The starting design is a nanobody of 123 residues, set against a DUF5348 domain-containing protein from Chloroflexota.

Target: MRIIVDSNLEGSFHGFDGGRVFKFTTGQIWEQAEYKYHYHYAYRPAAQIIEDQGSFYLQVSGMNDRVKVKKVR

Starting nanobody: QVQLQESGGGLVQAGGSLRLSCAASERLSSLYAMGWFRQAPGREREFLAQINLISGSAYYAESVKDRTTISRDNAKNTVYLEMNNLNADDTGIYFCAAISLSDVERGRSYRYWGQGTQVTVSS

Structure prediction before any mutation:
Amino acid sequence: MRIIVDSNLEGSFHGFDGGRVFKFTTGQIWEQAEYKYHYHYAYRPAAQIIEDQGSFYLQVSGMNDRVKVKKVR
Amino acid sequence: QVQLQESGGGLVQAGGSLRLSCAASERLSSLYAMGWFRQAPGREREFLAQINLISGSAYYAESVKDRTTISRDNAKNTVYLEMNNLNADDTGIYFCAAISLSDVERGRSYRYWGQGTQVTVSS
């Protein structure tokens, strides 16, 4: 697995749910690609996009789980 | 304000199938995603399926993915849930939910919910 984005999310982050969209301060936009509920609040948290066996995951500082995501065009 | 109306619930025999409809009060092109959830009495609401209304992509809860299909008809502003091979554990109230384009822009998830339709699976 490898890190492809290591930056901060823009604005307020409220964890995972369904269909959420995550904007990085770099301008990249990623969307949730699986349903996973986990509430967590942070403002502009550090976050990574991790590629693992052909899938992409969002990992956010302060959370110990990750969520499958897909890049938005 | 998006209003959602489920239909197609009722009594179904074990081993049978259900096909639920969810009509939206707005064009599906004004929505980001729609999904289906269900709830048995005394239990937490459970996610079943979501369809992205921009791309057409869908994803499913692992527990039902092998027998469940979510689809849409843009002309009718309607999203459907089909589930096969029903058993007693599928009994509950089925809810349609939606995420508007403005909600997803603000990082929100499902905000609009139908009233639900009862599905009862009998032996």
């Amino acid at each position: 697995m490898r890190i492809i984005v290591d930056s901060n999310l823009e604005g307020s982050f409220h964890g995972f749910d369904g269909g959420r969209v995550f904007k990085f301060t770099t301008g990249q936009i990623w969307e949730q690609a699986e349903y996973k509920y986990h509430y967590h609040y942070a403002y502009r948290p550090a976050a990574q996009i991790i590629e693992d066996q052909g899938s992409f995951y969002l990992q956010v500082s302060g959370m110990n789980d990750r969520v499958k995501v897909k890049k938005v065009r | 304000q998006v209003q959602l109306q489920e239909s197609g619930g009722g009594l179904v025999q074990a081993g049978g199938s259900l096909r639920l409809s969810c009509a939206a009060s707005e064009r599906l092109s004004s929505l980001y995603a729609m999904g289906w959830f269900r709830q048995a009495p005394g239990r937490e609401r459970e996610f079943l399926a979501q369809i992205n209304l921009i791309s057409g992509s869908a994803y499913y809860a692992e527990s039902v993915k092998d027998r469940t299909t979510i689809s849409r008809d843009n002309a009718k502003n309607t999203v459907y849930l089909e589930m096969n091979n029903l058993n007693a554990d599928d009994t509950g109230i089925y809810f349609c939910a939606a995420i508007s384009l403005s909600d997803v822009e603000r990082g929100r998830s499902y905000r609009y919910w139908g009233q639900g339709t009862q599905v009862t699976v009998s032996s």

Numbering runs sequentially along each chain, with no antibody scheme. Every structure here is a computer model, and every effect on binding is predicted from it, not measured.

The nanobody sits across a patch of strands and loops. Its Y32, in CDR1, and N52, in CDR2, hydrogen-bond to the target's E31. Its Y59 lies along the target's A33, E34 and Y35, while framework residues F37 and F47 also meet Y35. CDR3 covers the target from D17 to V21.

## Trial 1: positions 57 and 109

What happens with S to Y at position 57 and S to G at position 109? Binder S57 hydrogen-bonds to target K70, while S109 rests on target D17 and bonds to the backbone of G18.

The pair comes out far ahead in the prediction and becomes the working design. Y57 lies against the target's A33 and K70 and bonds to the A33 backbone, while G109 only grazes V21. The ring probably buries more surface, and glycine may let CDR3 settle differently, but their contributions cannot be separated.

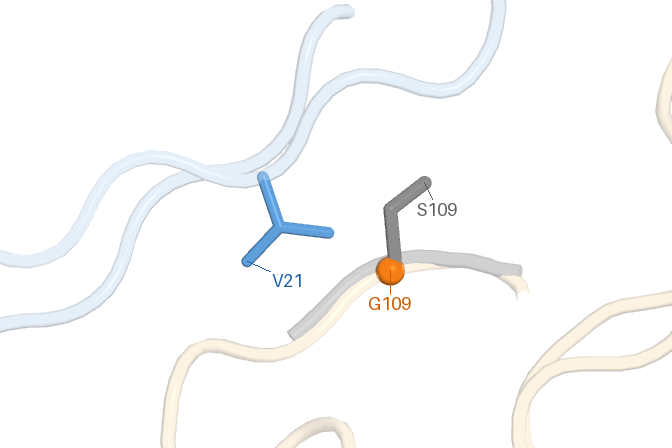
S to G at position 109 near target V21, with the old binder laid onto the new pose (old side chain gray, new orange, target blue). The close-ups each come from a single predicted structure, whose polar contacts are dashed; the text follows the consensus of the predictions, so the two can differ.

## Trial 2: positions 57 and 109

How about larger rings, Y to W at position 57 and G to F at position 109? Y57 holds target A33 and K70, and G109 skims V21.

This variant scores far below the working design and has no reliable placement on the target. Tryptophan lacks the tyrosine hydroxyl, and phenylalanine may crowd the loop.

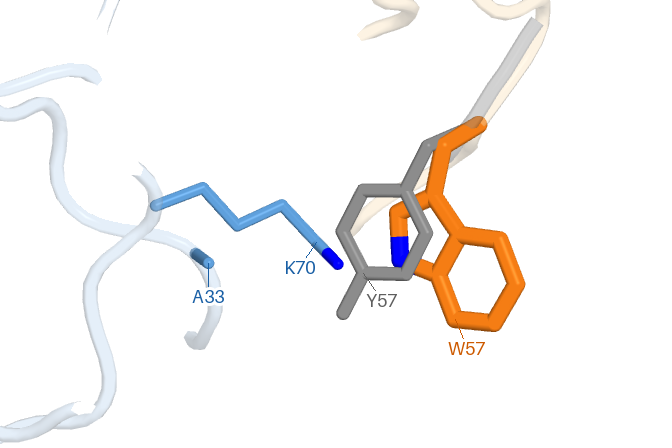
Y to W at position 57, overlaid on the earlier pose beside target A33 and K70.

## Trial 3: positions 59 and 104

Can the binder take Y to F at position 59 and V to G at position 104? Y59 bonds to the target backbone at G19 and Q32 and lies along Q32 through Y35. V104 rests on target V21 and V72.

Binding is predicted to weaken sharply, and the pose becomes uncertain. Losing the hydroxyl, the hydrophobic contact or both could be responsible.

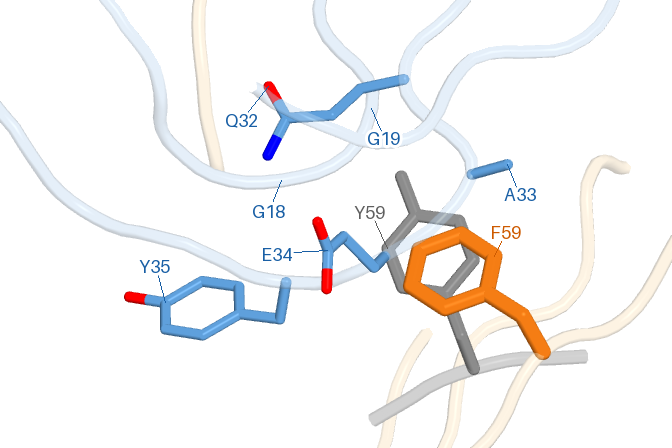
Y to F at position 59, with target G19 and Q32 through Y35.

## Trial 4: positions 105 and 107

What follows from E to D at position 105 and G to S at position 107? E105 brushes target I29, and G107 lightly meets V21, K23 and I29.

The variant ranks far worse, with no dependable pose. Such light contacts explain little, though CDR3 may need a backbone shape that glycine allows.

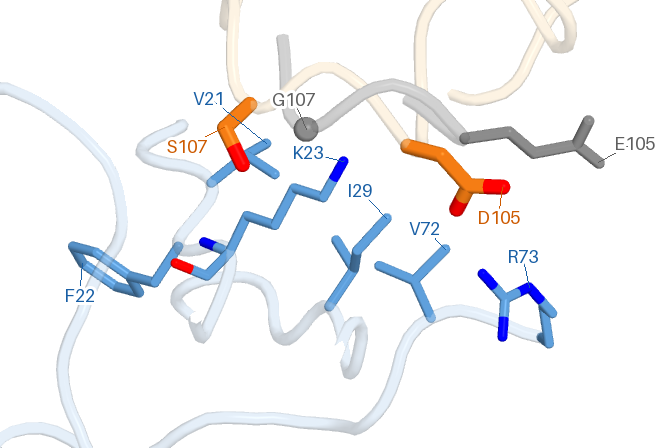
G to S at position 107 and E to D at position 105, overlaid on the earlier pose near target V21, K23, I29 and R73.

## Trial 5: positions 32 and 107

Suppose we try Y to G at position 32 and G to L at position 107? Binder Y32 bonds to target E31 and presses against E31 and V72. G107 skims V21, K23 and I29.

The prediction puts this far behind and cannot place the binder with confidence. A polar anchor is removed, and leucine may not fit where glycine sits.

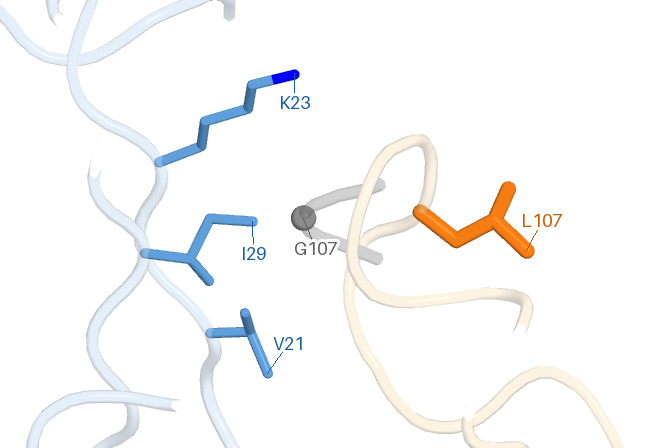
G to L at position 107, overlaid on the earlier pose beside target V21, K23 and I29.

## Trial 6: positions 106 and 107

What of R to Q at position 106 with G to T at position 107? Both old residues graze target K23 and I29, and G107 also grazes V21.

The variant is predicted to bind much worse. T107 does settle against target V21 and K23, but Q106 has no lasting contact. Elsewhere, binder Q50 loses a hydrogen bond to target E31, and Y59 lets go of Q32. The local gain may shift the whole binder.

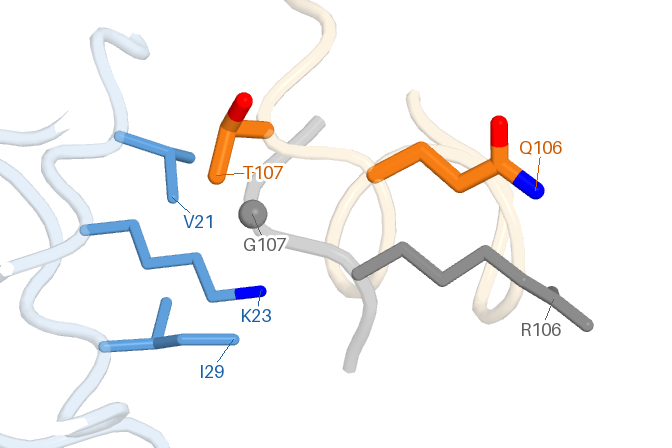
G to T at position 107 and R to Q at position 106, with target V21, K23 and I29.

## Trial 7: positions 108 and 109

How do branched side chains fare, with R to V at position 108 and G to I at position 109? Each old residue has only slight contact with target V21.

They score far below the working design, and no clear pose emerges. Branching close to the backbone restricts its angles, which may distort CDR3.

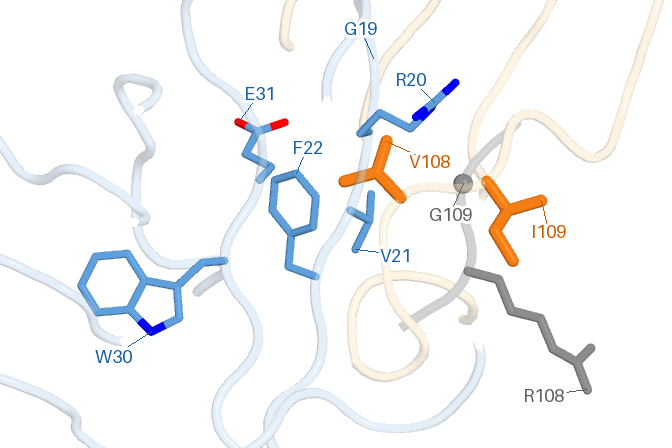
R to V at position 108 and G to I at position 109, overlaid on the earlier pose near target G19, R20 and V21.

## Trial 8: positions 59 and 107

And Y to V at position 59 with G to A at position 107? Y59 spans target Q32 through Y35 and bonds to the backbone, while G107 lies near V21.

This pair ranks much worse and leaves the placement in doubt. Valine has neither tyrosine's reach nor its hydroxyl, so we cannot tell whether the alanine costs anything.

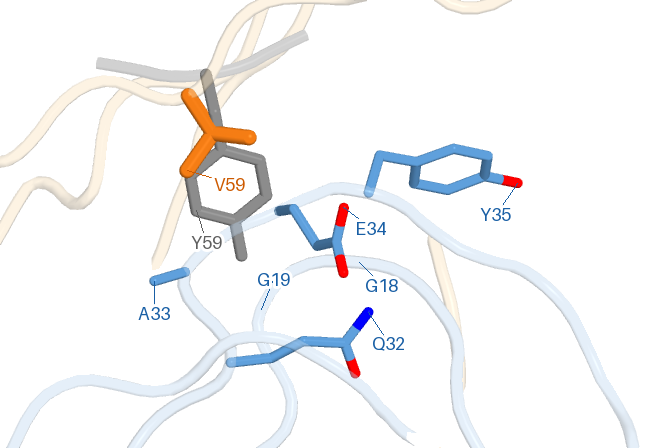
Y to V at position 59, with target G19 and Q32 through Y35.

## Trial 9: positions 57 and 109

Where do Y to F at position 57 and G to P at position 109 lead? Y57 bonds to the backbone of target A33 and leans on K70, and G109 brushes V21.

Predicted binding weakens greatly, without a trustworthy pose. The missing hydroxyl may matter, as may proline locking a flexible backbone.

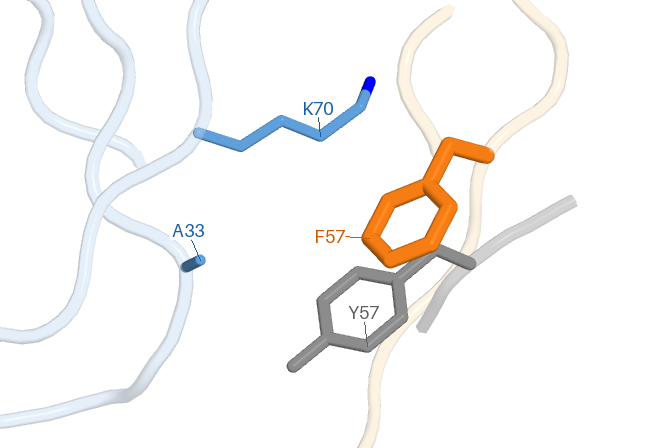
Y to F at position 57, beside target A33 and K70.

## Trial 10: positions 59 and 104

What does isoleucine do, as Y to I at position 59 and V to I at position 104? Y59 covers target Q32 through Y35 with backbone bonds to G19 and Q32, and V104 touches V21 and V72.

The variant falls far behind in the prediction. I104 keeps both valine partners, but I59 retains only target A33 and makes no hydrogen bonds. Position 59 is therefore the likelier cause.

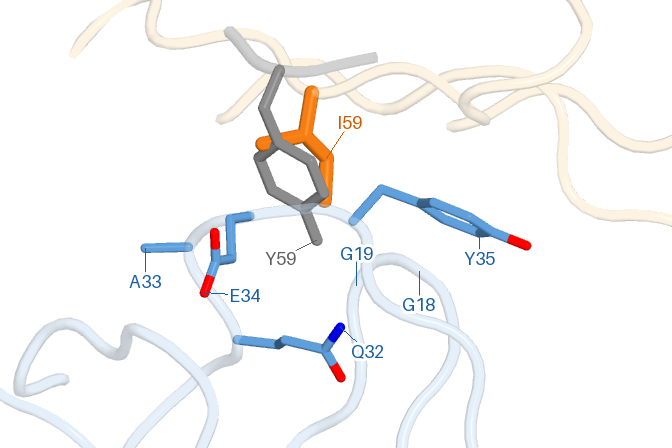
Y to I at position 59, with target G19 and Q32 through Y35.

## Trial 11: positions 59 and 110

What about Y to L at position 59 and Y to L at position 110? Y59 lines the target's Q32 through Y35, and Y110 lies on G19.

The result ranks far worse, with no settled pose. Leucine probably cannot match a flat ring against exposed backbone, and its side chain cannot hydrogen-bond.

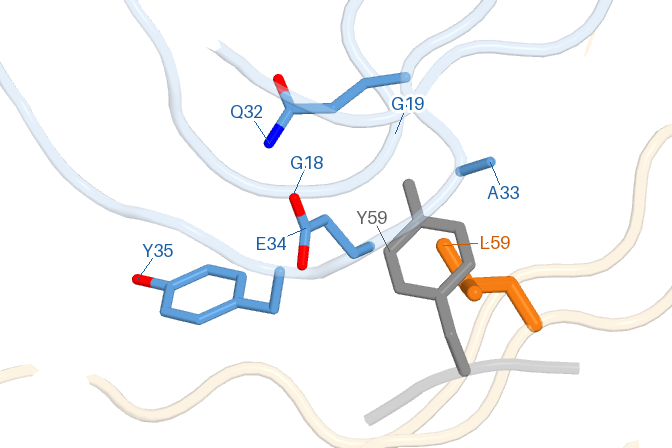
Y to L at position 59, with target G19 and Q32 through Y35.

## Trial 12: positions 99 and 106

Do I to V at position 99 and R to I at position 106 make a difference? I99 just reaches target G19 and V21, and R106 grazes K23 and I29.

The variant scores below the working design, though less steeply than the preceding ones. I106 keeps the light contacts, V99 loses regular touch with the target, and binder Q50 loses its bond to E31. Valine may be too short here.

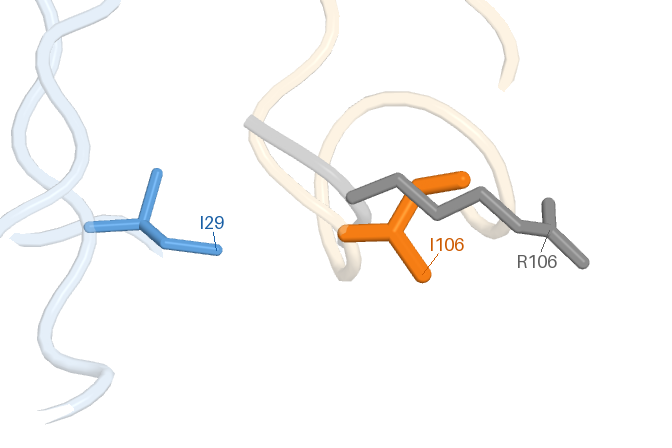
R to I at position 106, beside target I29.

## Trial 13: positions 32 and 99

What comes of Y to L at position 32 and I to K at position 99? Binder Y32 holds target E31 and V72, while I99 skims G19 and V21.

The pair is predicted to bind far worse. K99 forms a salt bridge with target E31 and bonds to the G19 backbone, but L32 hardly reaches E31. Binder Q50 also loses E31, and Y110 leaves G19. The new charge pair apparently cannot repay those losses.

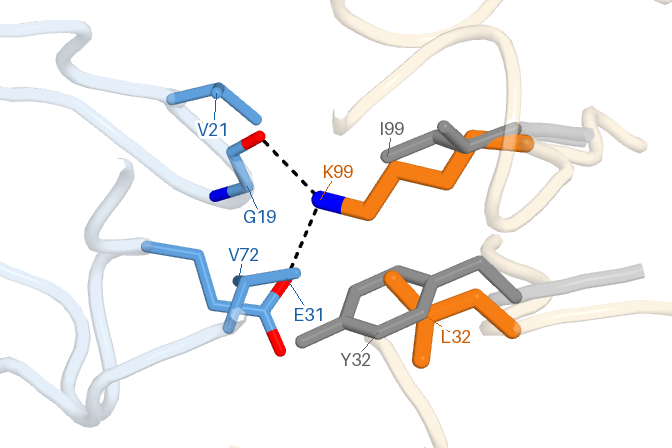
I to K at position 99 and Y to L at position 32, with target G19, V21, E31 and V72.

## Trial 14: positions 55 and 99

How does the binder respond to S to D at position 55 and I to M at position 99? S55 has no consistent target contact, and I99 brushes G19 and V21.

These edits are predicted to strengthen binding, and both join the working design. D55 makes a salt bridge with target K70, and M99 sits firmly on G19 and V21, although Y57 loses its packing against A33. The complementary charge and methionine's flexible reach could both help.

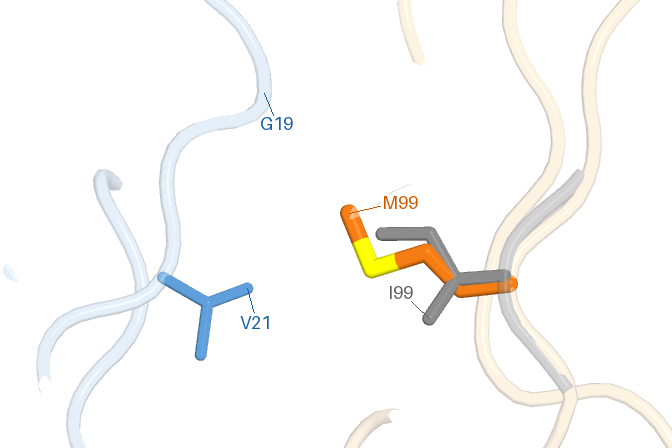
I to M at position 99, with target G19 and V21.

## Trial 15: positions 57 and 59

Could Y to N at position 57 and Y to R at position 59 serve? Y57 bonds to the backbone of target A33, and Y59 bonds to G19 and Q32 while covering Q32 through Y35.

The variant ranks far worse and has no convincing pose. Both new side chains can hydrogen-bond, so ring shape and the position of the polar group probably matter too.

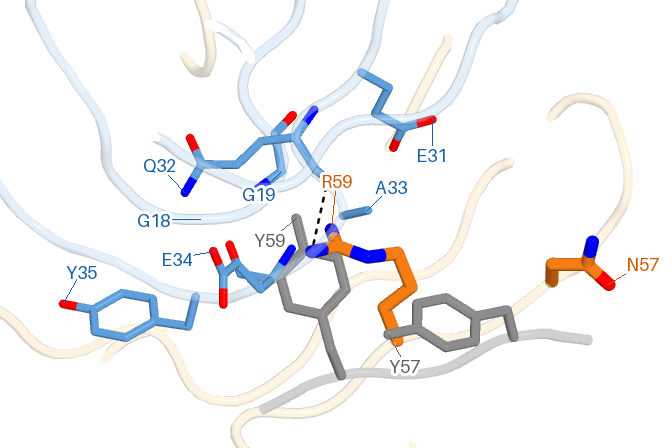
Y to R at position 59 and Y to N at position 57, with target G19 and Q32 through Y35.

## Trial 16: positions 50 and 58

What changes with Q to H at position 50 and A to T at position 58? Q50 hydrogen-bonds to target E31, and A58 has no regular contact.

The pair comes out ahead in the prediction and is kept. H50 only grazes target G19 and E31, and T58 makes no stable contact, so neither directly explains the gain. A small resettling might: Y57 again lies on A33 and K70, and the backbone of binder E105 bonds to target K23, while E105 leaves R73.

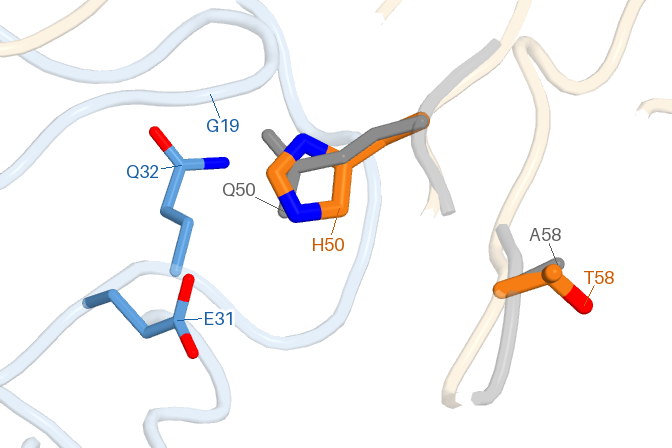
Q to H at position 50 and A to T at position 58, with target G19, E31 and Q32.

## What this target wants

The best design combines the edits of trials 1, 14 and 16. It ranks far better than the start, with a confidently modelled interface.

Final nanobody: QVQLQESGGGLVQAGGSLRLSCAASERLSSLYAMGWFRQAPGREREFLAHINLIDGYTYYAESVKDRTTISRDNAKNTVYLEMNNLNADDTGIYFCAAMSLSDVERGRGYRYWGQGTQVTVSS

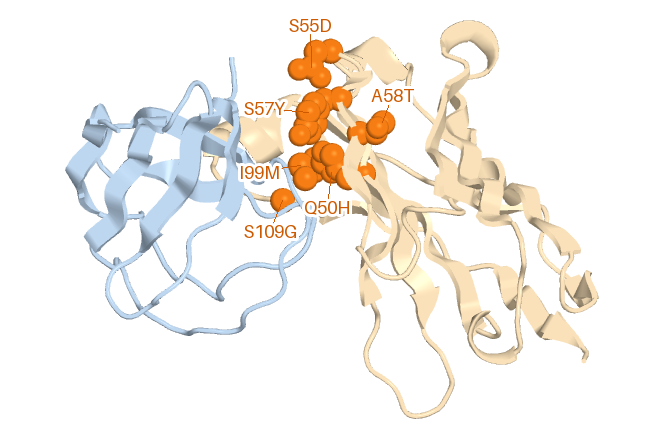
The final complex, with the target pale blue, the binder pale orange and side chains that differ from the start as orange spheres.

Every trial changes two positions, so single-residue preferences are inferences. The predictions favor tyrosine at binder positions 57 and 59, where a ring covers the target loop around A33 and a hydroxyl can reach exposed backbone. They favor Y32 and N52 as hydrogen-bond partners for target E31, and an acid at position 55 facing K70.

Hydrophobic side chains suit the rest: M99 and V104 around target V21, Y110 on G19, and F47 and A61 against Y35. H50 and T58 are favored together, for less clear reasons.

The predictions argue against replacing the tyrosines at 32, 57, 59 and 110, shortening the side chains at 99 and 104, or substituting the glycines at 107 and 109. They also disfavor gaining a contact in one spot at the expense of established ones around the target's G19, E31 and Q32.